The target is an SH3 domain-containing protein from Actinomycetes, possibly just one domain of it.

Target sequence: MAEWSAGQRVRLVQDHRAPDRPALRVKVGDVVTLGKNDDRTWPAFIWAVDAAGVGGWVPERYFRRLDEAGAAEVVHDYDTTELSADEGSVVEVVDVDVDSGWLWCRADDGAVGWVPILALEQLEPR

Starting minibinder sequence: SLKGMIKLLVRFFSKDVDKKEAKEEVEKEAKDATNREDLREALMKLAKKNPKMAKALLKRFKAFDSDLDEAAEEAARLMFNTYKRNHEP

Folding the sequences together gives this model.
């Protein structure tokens, strides 16, 4: 598997479209309600809902559970914004989350957001 | 079953395998998959039957010293995480 690093230019090999819902953004110290884990394997993401009712998938390692009913404290800031881009587009990798399988990318127009690794290929250094 | 997962798998394999072939084989092997482990097992069965699919997995997911089983595990992980994030519960 190819290594990914901040600063790389990468190309989309398929379209990516952000979901048609508001992005969840959480900060350390926020309290959220977590959804049930309905996967019998190791999931990278868990569904979280903030006090305003905005939901999103967040790496579960970024929460500390407060009870068995689903309340959790955020222990790491996270922005669920996804970057929409067409197949063939080139974007810059800004941050890497190999464990989740997504990269935080920046488009030439300044838009930022997560793009799945499956949608990307590395470019030659030139 | 994760029907959206089947579409993701077909799209993945279609980059390296005939689209009709990919669709037929993926649907046959993965129709009952409901979780990440089921998906990994389906990928292994596909790779054992179809050398082009084995090559596609190794090409995309092979680490320096990994084998096909490790490539299938990584593929399943990435595909499941991509699929899960694209859907609300």
């Amino acid at each position: 598997m190819a290594e990914w690093s901040a600063g790389q230019r990468v190309r989309l090999v398929q379209d990516h479209r952000a979901p048609d819902r508001p992005a969840l953004r959480v900060k350390v110290g926020d309290v959220v309600t977590l959804g049930k884990n309905d996967d019998r394997t190791w999931p990278a993401f868990i569904w979280a809902v903030d006090a305003a009712g905005v939901g999103g998938w967040v790496p579960e390692r970024y929460f500390r559970r407060l009870d068995e009913a689903g309340a959790a404290e955020v222990v790491h800031d996270y922005d669920t914004t996804e970057l929409s881009a067409d197949e063939g587009s080139v974007v810059e990798v800004v941050d890497v989350d190999v464990d989740s399988g997504w990269l935080w990318c920046r488009a030439d127009d300044g838009a930022v957001g997560w793009v799945p690794i499956l949608a990307l290929e590395q470019l030659e250094p030139r | 079953s994760l029907k959206g997962m089947i579409k993701l798998l077909v799209r993945f394999f279609s980059k390296d395998v005939d689209k009709k072939e990919a669709k037929e084989e993926v649907e046959k092997e993965a129709k009952d998959a409901t979780n990440r482990e089921d998906l990994r097992e389906a990928l292994m069965k596909l790779a054992k039957k179809n050398p082009k699919m084995a090559k596609a997995l190794l090409k995309r997911f092979k680490a320096f010293d990994s084998d096909l089983d490790e490539a299938a595990e990584e593929a399943a992980r990435l595909m499941f995480n991509t699929y899960k994030r694209n859907h609300e519960p």

Every structure and binding outcome here comes from computational prediction, and none has been measured.

## K15Q+R60N+E88K

Is the K15Q+R60N+E88K variant likely to gain or lose affinity? It is predicted to lose a great deal. In the starting binder, our first baseline, K15 bonds to the target's V13 backbone and E87, R60 hydrogen-bonds to the backbone of target I117 and L120, and E88 rests against target R21 and W47. The variant cannot be placed reliably on the target, so its contacts are unknown and no one substitution can be blamed.

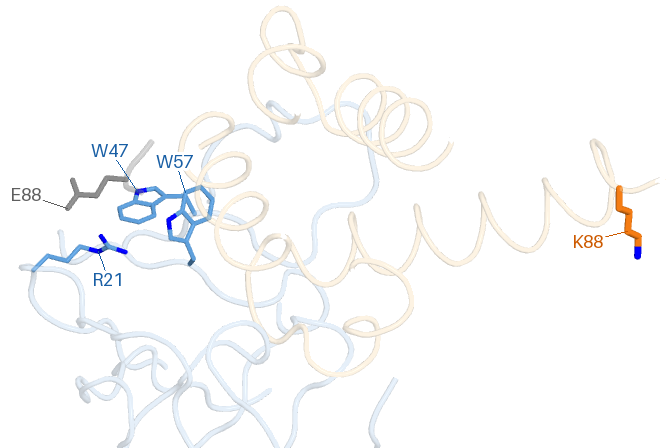
E88K laid onto the earlier design's pose, with the old side chain gray, the new one orange and target R21, W47 and W57 blue. Each close-up shows one of several predicted models, with close polar atoms joined by dashes; a bond that most other predictions lack is treated as absent in the text.

## R77F

Relative to the baseline, would R77F be expected to raise or lower binding? Raise it, most likely, and by a lot, so this variant becomes the baseline. In binder helix 5, R77 hydrogen-bonds to the backbone of target V98 and D99, whereas F77 lies against target D99 and G101. Glycine leaves its backbone exposed, which may suit a flat ring. Elsewhere, binder R11 gains a bond to the target's D15 backbone, while binder R60 loses its bonds to target I117 and L120.

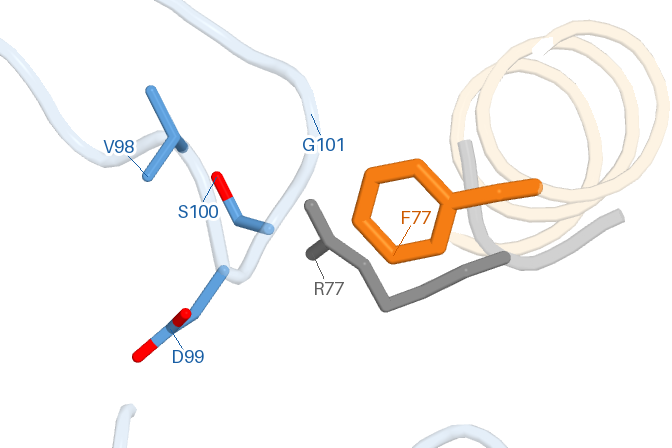
R77F beside target V98, D99, S100 and G101.

## R11K+L78A

Would R11K+L78A hurt the binder's grip? Yes, predicted binding weakens sharply. In helix 1, binder K11 touches target Q14 in place of arginine's bond to the D15 backbone. In helix 5, L78 sits against target I117 and L118, but alanine only grazes L118. Lost hydrophobic packing is a plausible cause, though the substitutions are not separated here.

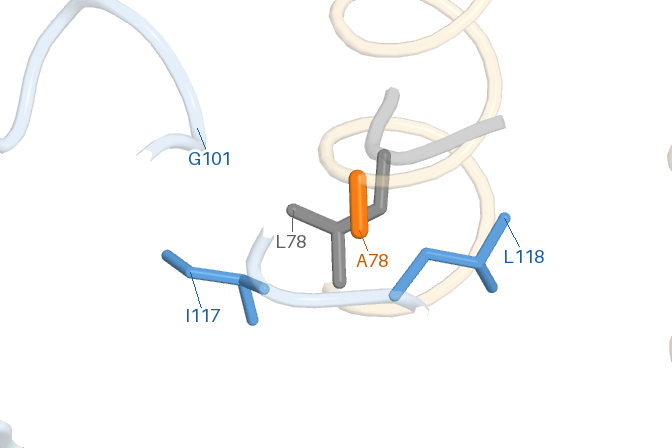
L78A beside target G101, I117 and L118.

## R11K+F80W

What is the expected effect of R11K+F80W? It is expected to enhance binding, and both substitutions join the baseline. This time binder K11 keeps the bond to the target's D15 backbone while also touching Q14. In helix 5, W80 only brushes target D39 and T41, as phenylalanine does. Binder E88 also gains a salt bridge to target R21. These modest changes do not show which substitution helps.

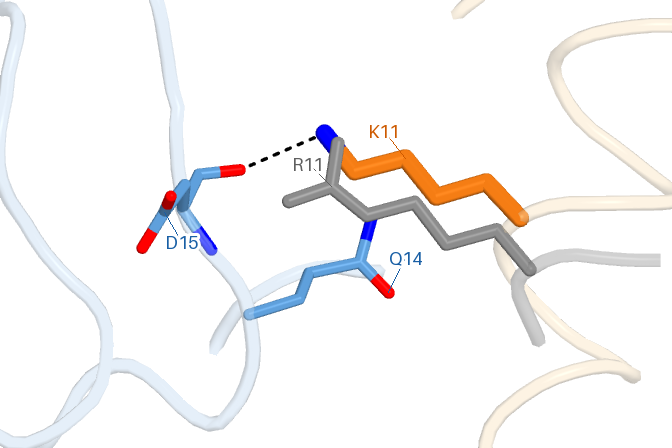
R11K beside target Q14 and D15.

## D16G+E41K+E88D

Does D16G+E41K+E88D strengthen the binder's hold? No, modelled binding gets weaker. Binder positions 16 and 41 make no lasting target contact before or after. In the binder's tail, the shorter D88 keeps the salt bridge to target R21 but no longer reaches W47. That loss may matter, or glycine may destabilize helix 1.

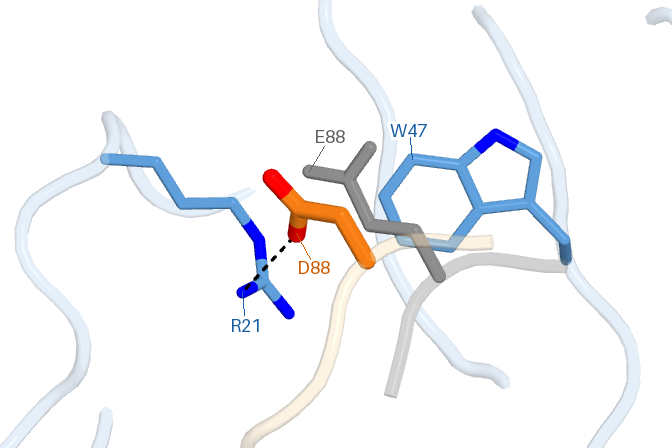
E88D beside target R21 and W47.

## K11F+F77R+N86R

What is the binding outcome of K11F+F77R+N86R? A predicted reduction. Binder F11 still touches target Q14 but loses the D15 backbone bond, and binder R77 trades ring packing for a bond to the target's V98 backbone. At the end of helix 5, N86 touches target P19 and hydrogen-bonds to E82; arginine instead forms a salt bridge with E82 and contacts target R17, R21 and W102. Undoing the favorable R77F may outweigh these additions.

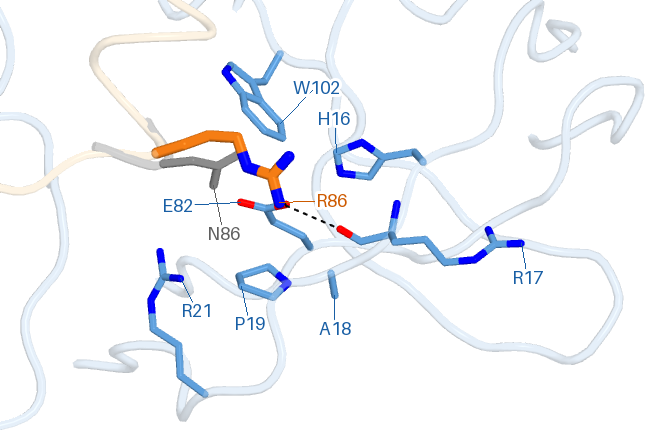
N86R among target R17, P19, R21, E82 and W102.

## R60F

Is R60F likely to gain or lose affinity? A large loss is predicted. In this baseline, R60 in binder helix 4 hydrogen-bonds to the backbone of target L118. Phenylalanine can lean on that residue but cannot donate the bond, suggesting that this spot needs a polar group. Farther away, binder K15 loses its links to target V13 and E87.

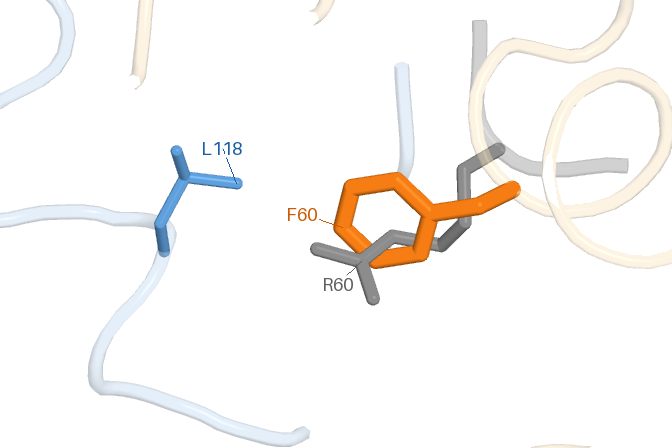
R60F beside target L118, with the old binder laid onto the new pose.

## M79F+E88P

Would M79F+E88P be expected to raise or lower binding against the baseline? Lower it, most likely. In helix 5, binder F79 meets target L118 just as methionine does. In the tail, P88 keeps contact with target W47 but has no charge to pair with R21. Binder helix 1 also loses contacts with target D15, E87 and L118, so the cost may be spread across the interface.

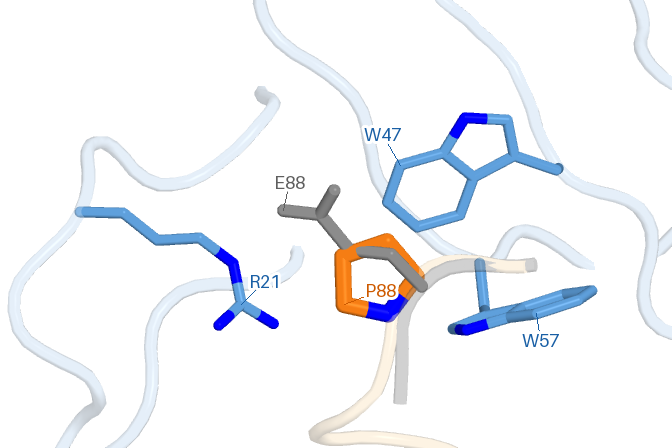
E88P beside target R21, W47 and W57.

## W80T

Would W80T hurt the binder's grip? Yes, it is predicted to weaken binding. Binder W80 only skims target D39 and T41, and threonine settles against target W42 instead. Salt bridges from binder K84 to target D39 and binder E88 to target R21 disappear. The large ring may therefore help by positioning its neighbors.

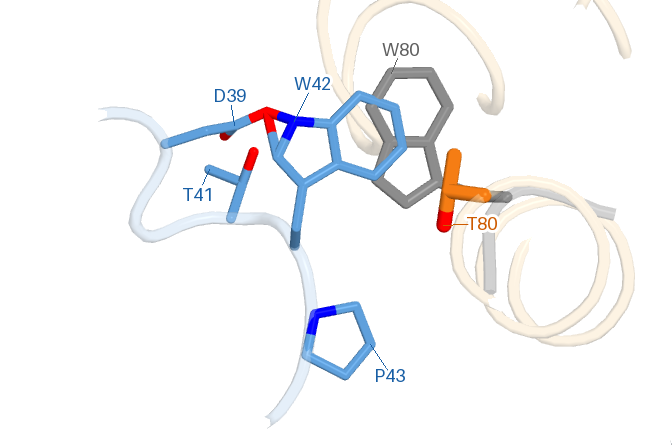
W80T beside target D39, T41, W42 and P43.

## K62A+R85P

What effect should we expect from K62A+R85P? Binding is expected to diminish greatly. Binder loop position 62 has no stable target contact either way. Binder R85 hydrogen-bonds to target Y78 and lies against E82, W102 and W114; proline keeps only W102 of these, adding a backbone bond to target R21. It probably fills this aromatic site poorly and may distort helix 5.

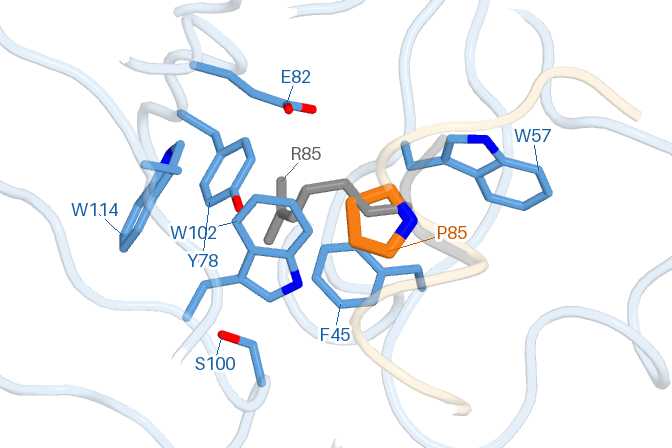
R85P among target Y78, E82, W102 and W114.

## A72V+M79F+E88P

Does A72V+M79F+E88P strengthen the binder's hold? Yes, predicted binding strengthens, and all three substitutions enter the baseline. Binder F79 retains methionine's contact with target L118, while P88 gives up a salt bridge but nestles against target R21 and W47.

M79F+E88P alone fares worse against the same baseline, so A72V makes the difference in this combination. Neither alanine nor valine at this helix 5 position has a lasting target contact. Valine may adjust the binder's internal packing, but the contacts do not explain the gain.

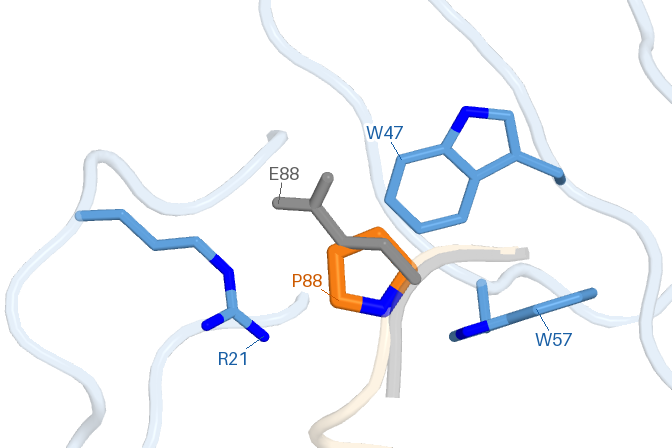
E88P with target R21, W47 and W57.

## N35M+L78F

What happens to binding with N35M+L78F? A steep reduction is predicted. In the baseline, binder loop residue N35 touches target T41, and binder L78 fits against target I117 and L118. No dependable bound arrangement emerges for the variant. Phenylalanine may be too bulky at 78, though N35M could also contribute.

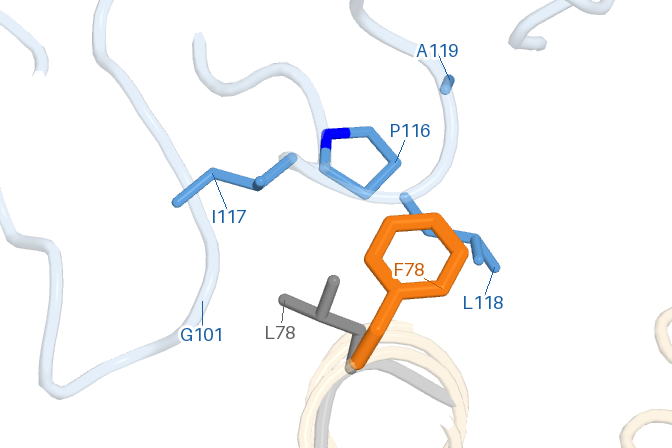
L78F laid onto the earlier design's pose, near target G101, P116, I117 and L118.

## R85P

Is R85P alone likely to gain or lose affinity? It is predicted to lose heavily. The substitution removes the binder side chain that bonds to target Y78 and lies against W102 and W114, and the resulting complex is too uncertain to interpret. Proline here is enough for a large loss without K62A, perhaps through both missing contacts and a disturbed helix.

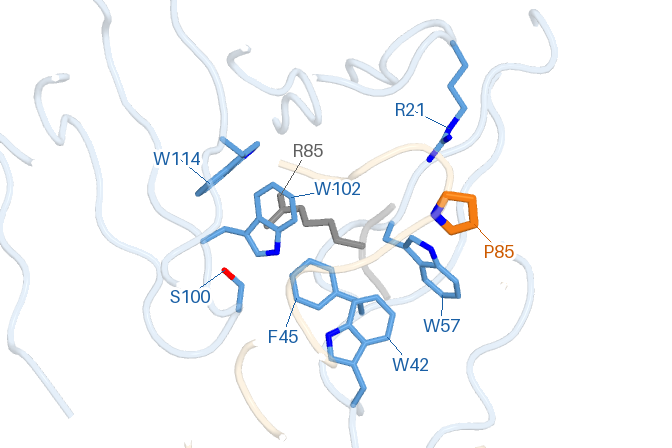
R85P laid onto the earlier design's pose, near target F45, W57, W102 and W114.

## L78V

Should L78V raise or lower binding relative to the baseline? The prediction is much lower binding. Binder V78 still touches target I117 and L118, but binder F61, T82 and P88 lose contact with target L118, W102 and R21, respectively. Valine is shorter than leucine, branches closer to the backbone and is less suited to helices, so it may seat helix 5 differently.

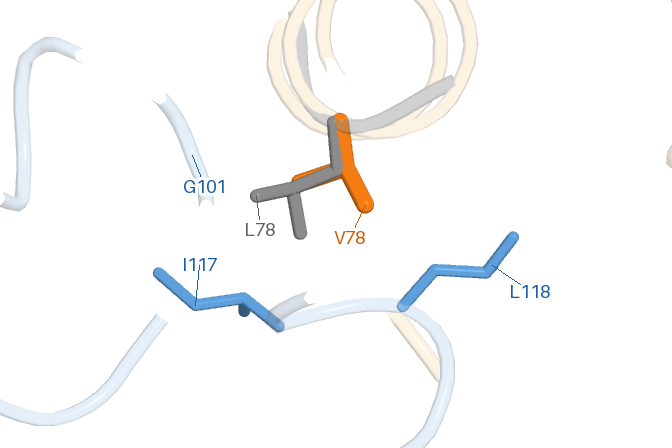
L78V beside target G101, I117 and L118.

## F61L+R85T+N86L

Would F61L+R85T+N86L hurt the binder's grip? Yes, computed binding weakens. Binder position 61, in helix 4, leaves target L118 and only grazes M1 and A2. Binder T85 keeps target W102 but loses Y78 and W114, while binder L86 exchanges target P19 and the E82 hydrogen bond for W102. Each substitution sacrifices something, so any could contribute.

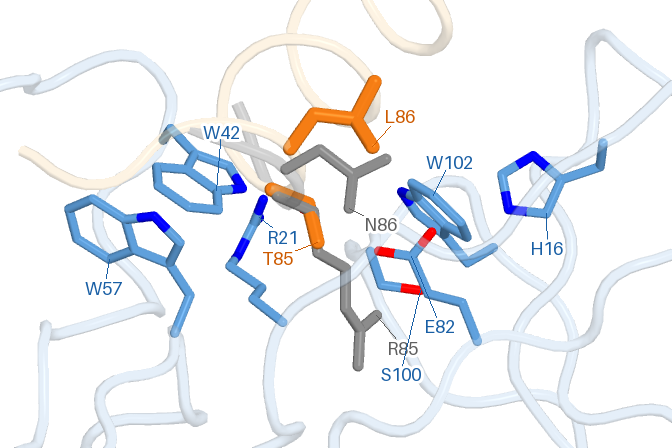
R85T+N86L near target R21, W57, E82 and W102.

## N86F

What is the expected effect of N86F? It is expected to diminish binding. Binder F86 spreads over target H16, P19, E82 and W102 and keeps its backbone bond to R21. However, it cannot make asparagine's hydrogen bond to target E82. Covering a charged group without supplying a polar partner may cost more than the extra packing returns.

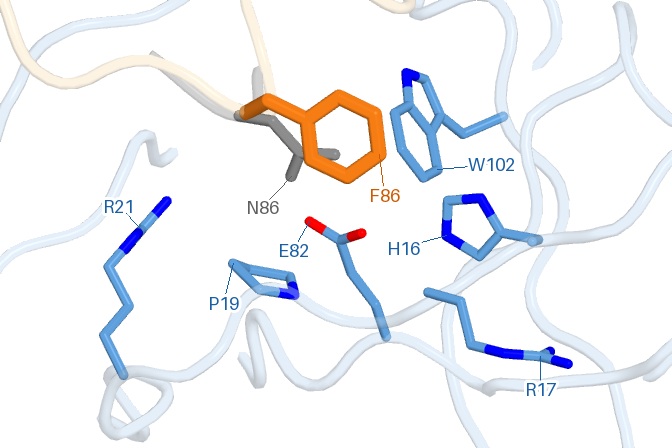
N86F among target H16, P19, R21, E82 and W102.

## F77R+P88D

Does F77R+P88D tighten the binder's hold? No, modelled binding becomes far weaker. Binder position 77 swaps packing against target M1, D99 and G101 for bonds to the V98 and D99 backbone. Binder D88 forms a salt bridge with target R21 but leaves W47. The result fits the earlier preference for phenylalanine at 77, although P88D may share the blame.

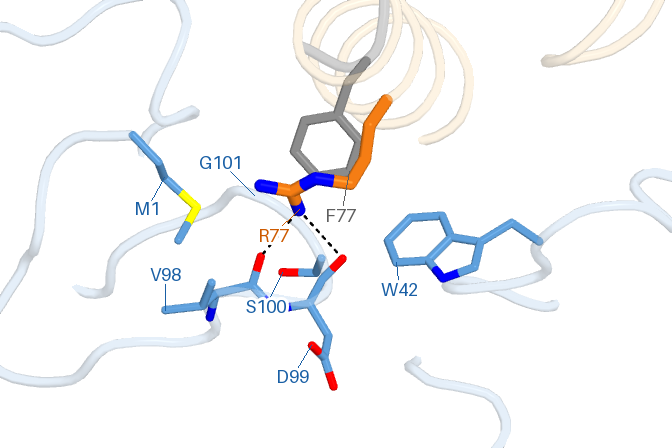
F77R beside target M1, V98, D99 and G101.

## K15T+N86E

What is the outcome for binding with K15T+N86E? A reduction is predicted. Binder T15 loses lysine's bond to the target's V13 backbone and its salt bridge to E87. Binder E86 touches target W102 but puts a negative charge beside target E82, where asparagine offers a hydrogen bond. Both lost attraction and new repulsion are plausible causes.

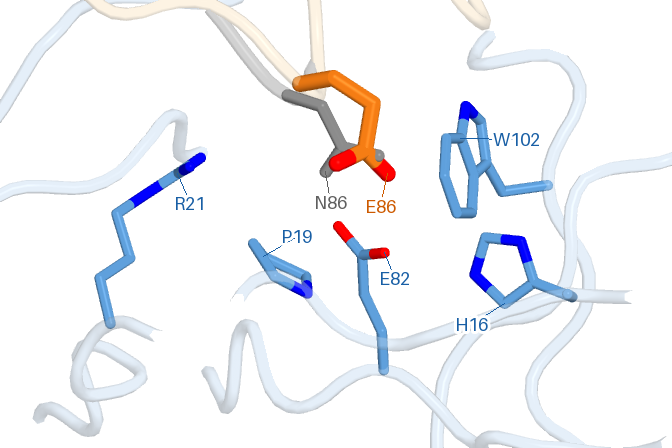
N86E near target P19, R21, E82 and W102.

## F79A

Is F79A likely to gain or lose affinity? A large drop is predicted. Binder F79 presses against target L118, which alanine can hardly reach. Binder K15 also leaves target V13 and E87 for E121. Since methionine and phenylalanine both reach L118, position 79 appears to need a sizable hydrophobic side chain.

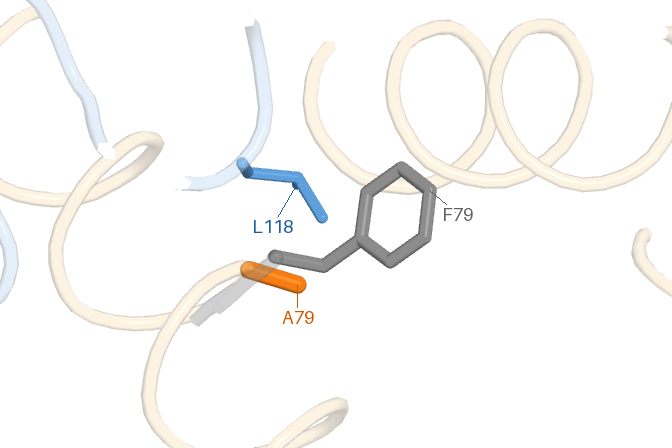
F79A beside target L118.

## What the predictions favor

The best design overall carries R11K+A72V+R77F+M79F+F80W+E88P. It is predicted to bind far better than the start, with a confidently modelled interface.

Final sequence: SLKGMIKLLVKFFSKDVDKKEAKEEVEKEAKDATNREDLREALMKLAKKNPKMAKALLKRFKAFDSDLDEAVEEAAFLFWNTYKRNHPP

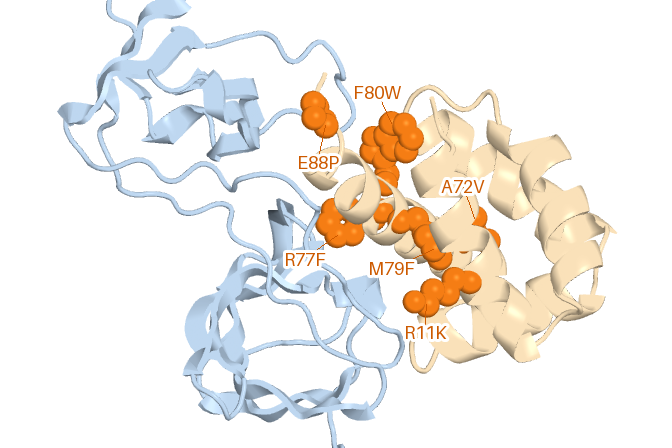
The whole final complex, with the target pale blue, the binder pale orange and side chains that differ from the start as orange spheres.

The predictions favor an interface centered on binder helix 5. Binder F61, L78, F79 and T82 gather around target L118, with leucine preferred at 78 and hydrophobic bulk at 79. At binder position 77, an aromatic ring against target D99 and G101 does better than arginine. Tryptophan outperforms threonine at 80 and, in the final model, hydrogen-bonds to target D39. Binder F79 and P88 are favored as a pair only alongside V72.

Around this core, the predictions favor specific polar partners: binder R85 for target Y78, W102 and W114, binder N86 for target E82, and binder R60 for the backbone around target L118. Binder K15 also appears useful opposite target E87, though it is never changed alone. The binder's tail, P88 and P89, rests against target W47.

The changes to avoid are proline at binder position 85, smaller side chains at 78 or 79, and phenylalanine in place of the hydrogen-bond donors at 60 or 86. Extra bulk at 78 and a negative charge beside target E82 also look unfavorable, though that evidence comes only from combined substitutions.